# Fitting a helical minibinder to a bacterial toxin

A tyrosine sits amid a helical face of this bacterial toxin, offering both an aromatic ring and a hydroxyl group. To one side lie an arginine and a lysine, and to the other a patch of alanine, leucine and isoleucine.

The target sequence: MMAYTLVISPVARDDLKQIYQYGALNWGISRATSYLEHIKEQLWHLTEHPEMGVMRDELLPAMRSLSVDSHVVFYRLQELQVQIVRVLHARQDPQLHIK

The starting minibinder, 85 residues long: MSRRERFYRLAERAYRLAARVFERAGGTPQADEVAEIAADAYFTMKDLRDPTFPGFSEADVERVRRYLRRLVELREEVREARRAA

Modelled complex:
């Protein structure tokens, strides 16, 4: 079985940084850190189970999504990579933030 | 110790100090800046442990050194803001 690698886009990295900053201001740094570690664990889990997310071809070809607590990870599978495109709050409209 | 490991330890010091300053920063104007520093230091640490991370510059190291100096100032500003409250 071929191993997938994890690639986090610059925009998705900014998404994660903003999630951390929001969490720190609202819950404290300790909880924000734990929340980010949980999200990152799920991102690494995708490299072992890349098809576990829901197909979202209506957004972009090969797009998938995975819900993690209050956020949704949008990713695609290409070139033996799990490419993280965005990490959005579940209440955000992905059509407005993807593309 | 390697240059990358020295930088990791520097970022870790900045992160830990930011976390301690933040414990007292709630309700003060300084909380946003302390959280921003904590976030940047945290992500710097994670990047430096990621084997696919392409690298860092001396400007990156100097930014984290400035965080340490700024956090000392922010700690005092937070103390003054709490006394005025």
């Amino acid at each position: 079985m071929m191993a997938y690698t994890l690639v986090i886009s610059p925009v998705a990295r900014d998404d994660l940084k903003q999630i951390y900053q929001y969490g720190a201001l609202n819950w404290g740094i300790s909880r924000a850190t734990s929340y980010l570690e949980h999200i990152k664990e799920q991102l690494w889990h995708l490299t072992e189970h890349p098809e576990m997310g829901v197909m979202r071809d209506e957004l972009l070809p090969a797009m998938r999504s995975l819900s993690v607590d209050s956020h949704v990870v949008f990713y695609r599978l290409q070139e033996l990579q799990v490419q993280i495109v965005r990490v959005l709050h579940a209440r955000q409209d992905p059509q407005l933030h993807i593309k | 110790m390697s240059r990358r490991e020295r930088f990791y330890r520097l970022a870790e010091r900045a992160y830990r100090l930011a976390a301690r300053v933040f414990e007292r920063a709630g309700g003060t104007p300084q909380a946003d800046e302390v959280a921003e520093i904590a976030a940047d230091a945290y992500f710097t640490m994670k990047d430096l442990r990621d084997p696919t991370f392409p690298g860092f510059s001396e400007a990156d190291v100097e930014r984290v050194r400035r965080y340490l100096r700024r956090l000392v100032e922010l700690r005092e500003e937070v103390r003054e803001a709490r006394r005025a409250a």

Every structure and binding verdict here came from computation rather than experiment. Each mutant was built on the running best and compared with it, beginning with the starting design, which had no reliably modelled position on the toxin. Swaps always refer to the binder, and target residues are marked as such.

## Along helix 2

The predicted effect of A31L/D32M on binding was unfavorable. Neither the start nor this mutant, with two larger hydrophobic side chains early in helix 2, could be placed with confidence, so no contacts explained the decline.

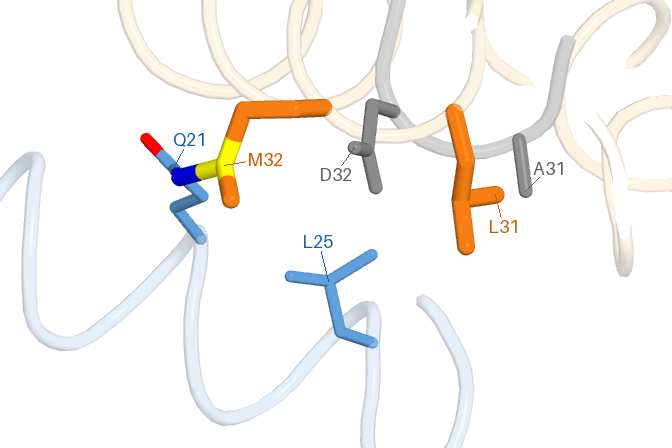
A31L/D32M near target Q21 and L25, with old side chains in gray, new ones in orange and target residues in blue. Dashes in these pictures mark polar contacts in a single prediction; the description keeps to bonds found in a majority of the models.

The D32N swap did not appreciably alter predicted affinity. The uncharged asparagine was modelled against target L25, but that contact brought no clear advantage, and the start remained the running best.

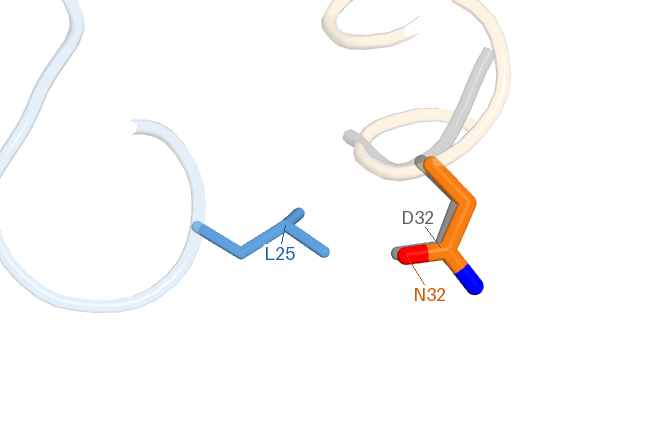
D32N beside target L25.

With D47Q, predicted binding dropped. The swap removed a negative charge from the far end of helix 2, perhaps losing an attraction to target R13, though neither design had a placement reliable enough to show this.

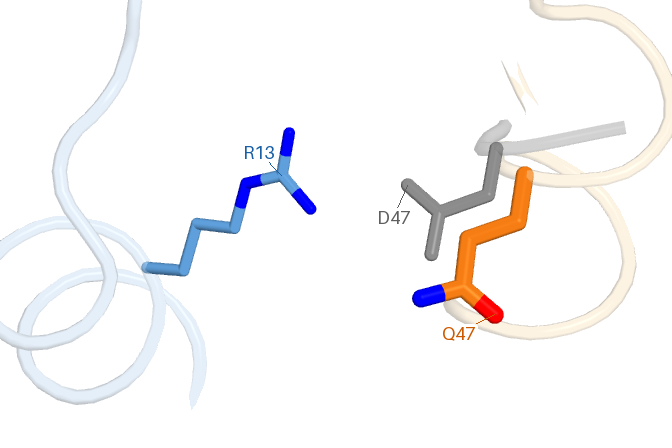
D47Q near target R13.

## Around target A24 and I29

F22L was predicted to be strongly affinity-enhancing and became the running best. Where the phenylalanine design had no dependable fit, leucine reached from helix 1 to settle against target A24 and I29. Its smaller, branched side chain probably suited this nonpolar patch better than a broad, rigid ring.

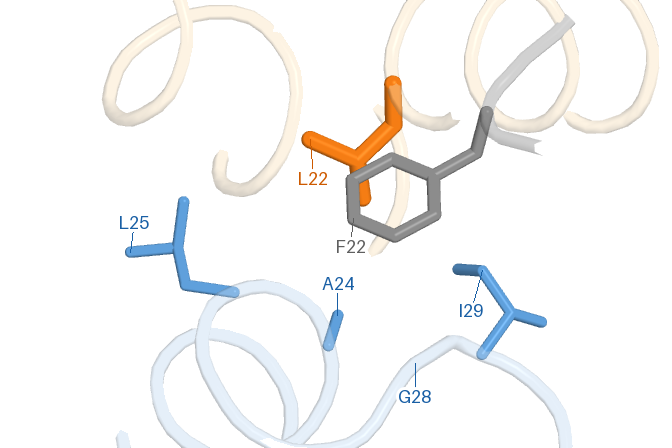
F22L with target A24, L25, G28 and I29.

When A38L was added, the modelled complex was tighter, and this swap was carried forward too. Alanine on helix 2 had only grazed target Y20 and I29, whereas leucine pressed against both. The extra carbons likely filled space beside binder L22, outweighing a lost contact between binder A39 and target Y20.

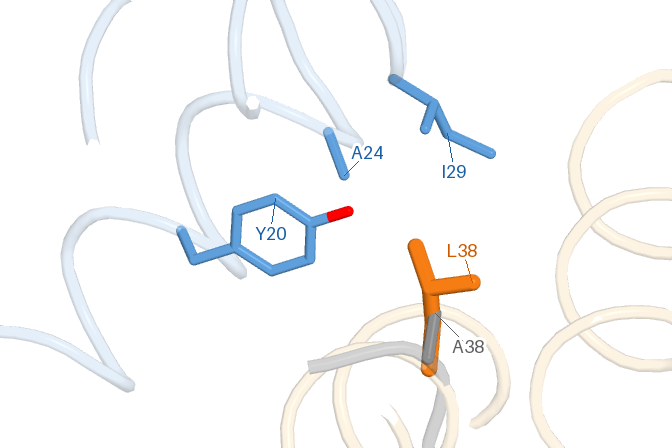
A38L with target Y20, A24 and I29.

For E36S, the computed call was neutral, and it was not kept. Glutamate had rested against target Q21, which the shorter serine scarcely reached, suggesting that this helix 2 contact was worth little.

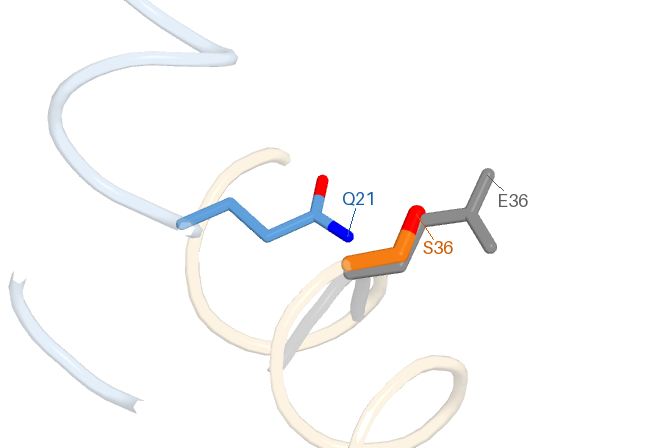
E36S beside target Q21.

L22W/Y42L sharply decreased predicted affinity and left the binder without a credible placement. Before the swaps, binder L22 had covered target A24 and I29, while Y42 on helix 2 had leaned on target Y20, T33 and L36 and hydrogen-bonded to target E37. Tryptophan may have been too bulky, and leucine could replace neither the tyrosine's ring nor its hydroxyl. Either swap, or both, could have caused the loss.

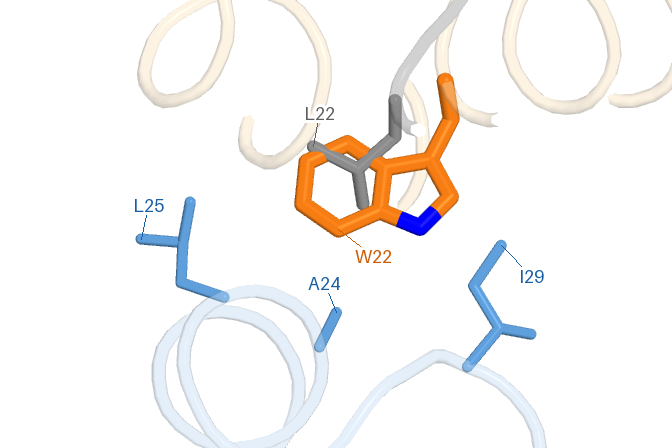
L22W with target A24, L25 and I29.

Predicted binding also fell with L22F/E36M. Phenylalanine kept leucine's partners and added target L25, and binder A39 regained target Y20, but methionine made only glancing contact with target Q21. Touching more residues did not mean a better fit. The result agreed with the earlier preference for leucine at 22, although E36M may have contributed.

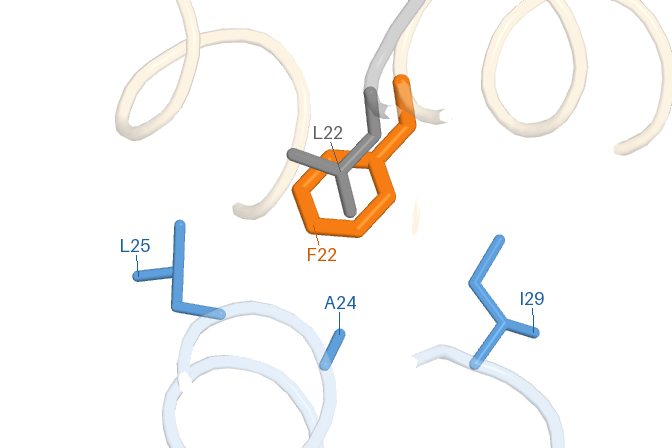
L22F with target A24, L25 and I29.

## Around target R13

F43L/D47E came out as affinity-enhancing in the predictions, and both swaps joined the running best. At 43, on helix 2, leucine retained phenylalanine's contacts with target R13, L16 and K17 while giving up target L36. At 47, glutamate preserved aspartate's salt bridge to target R13 and, being one carbon longer, also lay against that arginine.

Nearby contacts shifted as well. The salt bridge to target K17 passed from binder D40 to binder E36, binder A39 met that same lysine, and binder A35 met target Q21. The helix may have seated better as a whole, but neither swap could be credited alone.

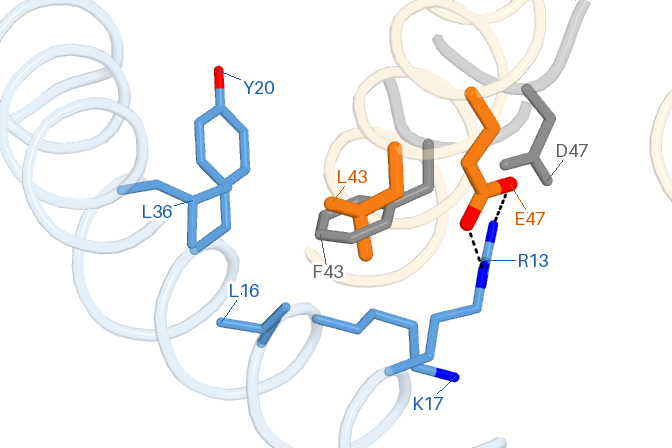
F43L/D47E with target R13, L16, K17, Y20 and L36.

When E47M was introduced, the modelled complex was weaker. Methionine is similar in length to glutamate but uncharged, and it made no lasting contact with target R13 or anything else on the toxin. Binder A35 also lost its hold on target Q21. A new salt bridge from binder K46 to target E37 apparently did not compensate. Together with D47Q, this pointed to a preference for negative charge at 47.

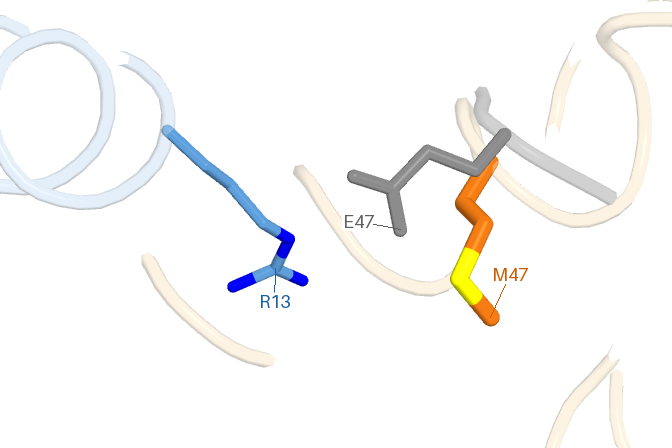
E47M near target R13.

## The middle of the interface

A35G was judged neutral for predicted binding. Alanine's methyl group had nestled against target Q21 and L25, whereas glycine only brushed the glutamine, and binder E36 stopped leaning on it too. These small contacts seemed dispensable, but with no gain, alanine stayed.

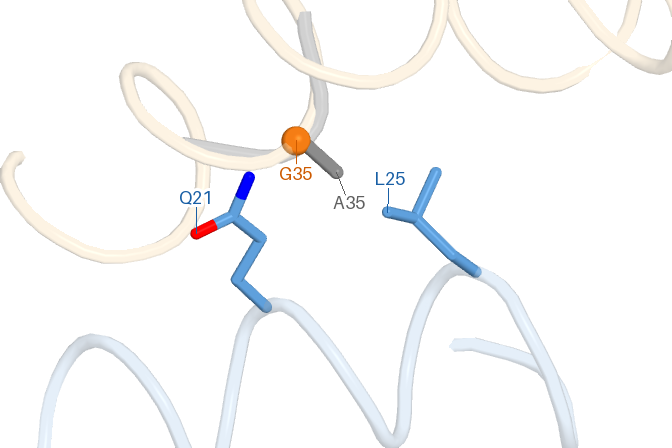
A35G with target Q21 and L25.

L22H/E36S left predicted affinity essentially unchanged and was not adopted. Histidine kept leucine's contacts with target A24 and I29, added target L25 and hydrogen-bonded to the backbone of target A24. Serine replaced the salt bridge to target K17 with a hydrogen bond. Elsewhere, binder Y15 lost its packing with target Y20, as did binder A35 with target Q21, so gains and losses may have balanced.

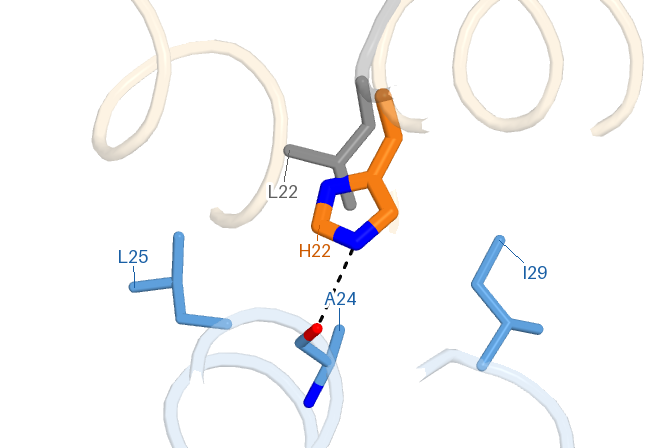
L22H with target A24, L25 and I29.

With E36S alone, now on a running best in which glutamate paired with target K17, predicted binding stayed level. Serine gave up that salt bridge and the contact with target Q21, but hydrogen-bonded to the lysine, while binder D32 gained a hydrogen bond to target Q21. The swap was not kept, though it implied that histidine at 22 had also been roughly neutral in the previous mutant.

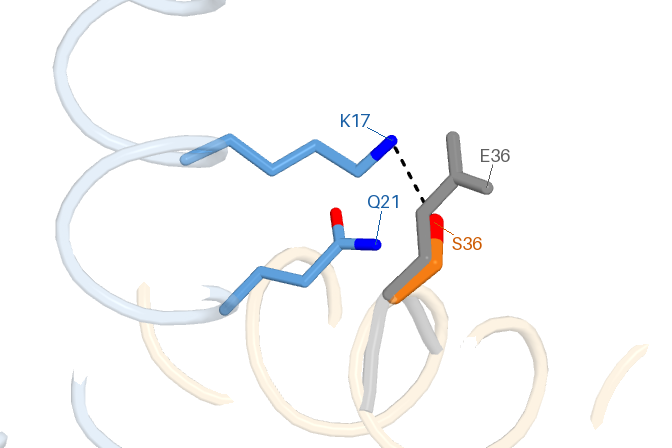
E36S with target K17 and Q21.

L38K was predicted to be severely affinity-lowering. Leucine had been tucked against target Y20 and I29, and with lysine the binder could no longer be positioned reliably. The likely reason was the cost of stripping water from a charged group to hold it in a largely nonpolar spot.

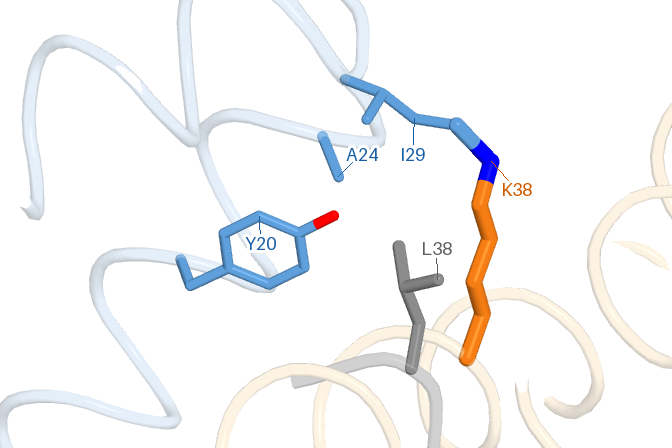
L38K with target Y20, A24 and I29.

When E36T was introduced, the modelled complex was about as tight as before. Threonine traded glutamate's salt bridge to target K17, and its packing there and at target Q21, for a hydrogen bond to the glutamine. Position 36 appeared to accept several polar arrangements, and glutamate remained.

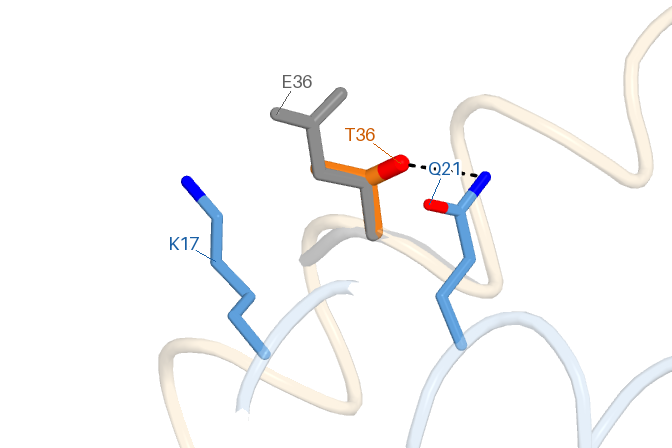
E36T with target K17 and Q21.

## The loop beside target W44

The computed verdict on D50N was neutral. In the loop after helix 2, aspartate and asparagine both merely skimmed target W44, so the charge seemed to matter little, and the running best stood.

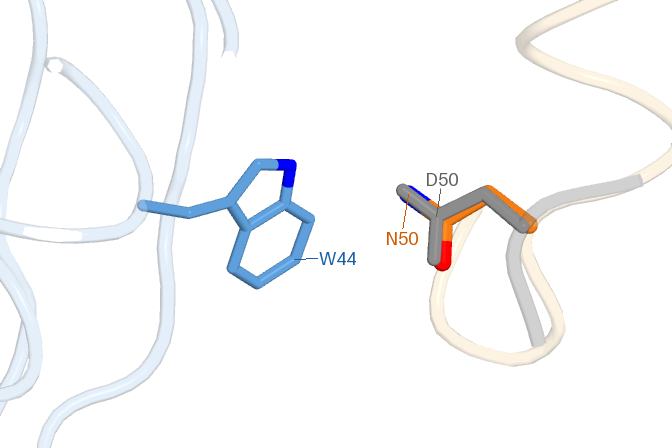
D50N near target W44.

D50I did not noticeably change predicted affinity either. Isoleucine made fuller contact with target W44 than aspartate had, as might be expected of a hydrophobic side chain beside an indole ring. The contacts did not explain why this brought no benefit.

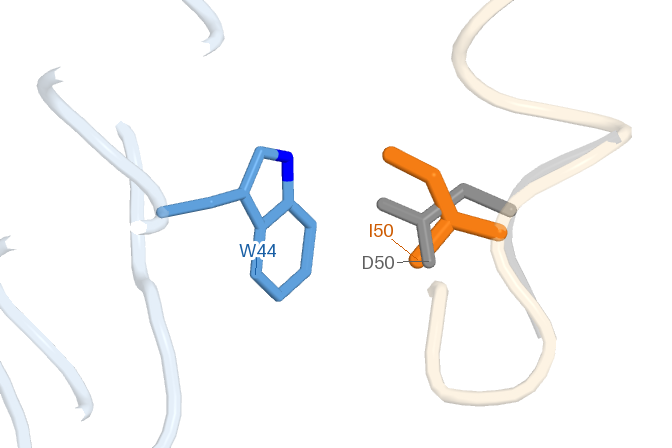
D50I near target W44.

## The whole interface

The best design overall was F22L/A38L/F43L/D47E, which had a confidently modelled interface and far better predicted binding than the start.

Its sequence: MSRRERFYRLAERAYRLAARVLERAGGTPQADEVAEILADAYLTMKELRDPTFPGFSEADVERVRRYLRRLVELREEVREARRAA

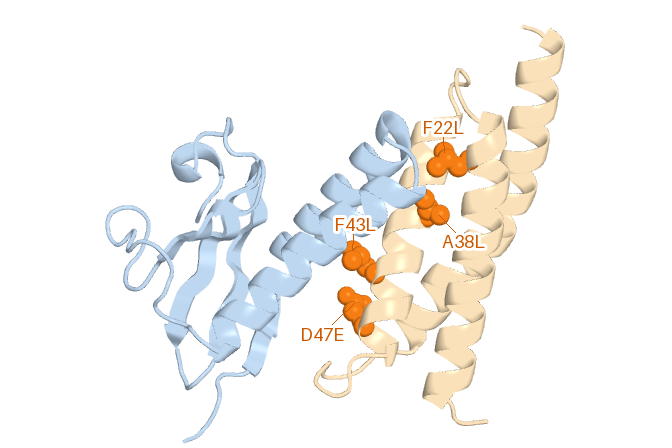
The final complex, with the target in pale blue, the binder in pale orange and the F22L/A38L/F43L/D47E side chains as orange spheres.

The predictions favored a hydrophobic pair over target Y20, A24 and I29: leucine at binder position 38 and a medium-sized side chain at 22, where leucine worked and histidine appeared tolerable. Binder Y15 and Y42 also lay against target Y20, hydrogen-bonding to it and to target E37 respectively, although neither was changed on its own. At the basic end, the favored combination was leucine at 43, against target R13, L16 and K17, with glutamate at 47 joining binder D40 and T44 around the arginine.

Binder positions 32, 35, 36 and 50 each accepted at least one swap without gain or loss. The things to avoid, by these predictions, were lysine or a small alanine at 38, phenylalanine and possibly tryptophan at 22, and an uncharged side chain at 47, across from target R13.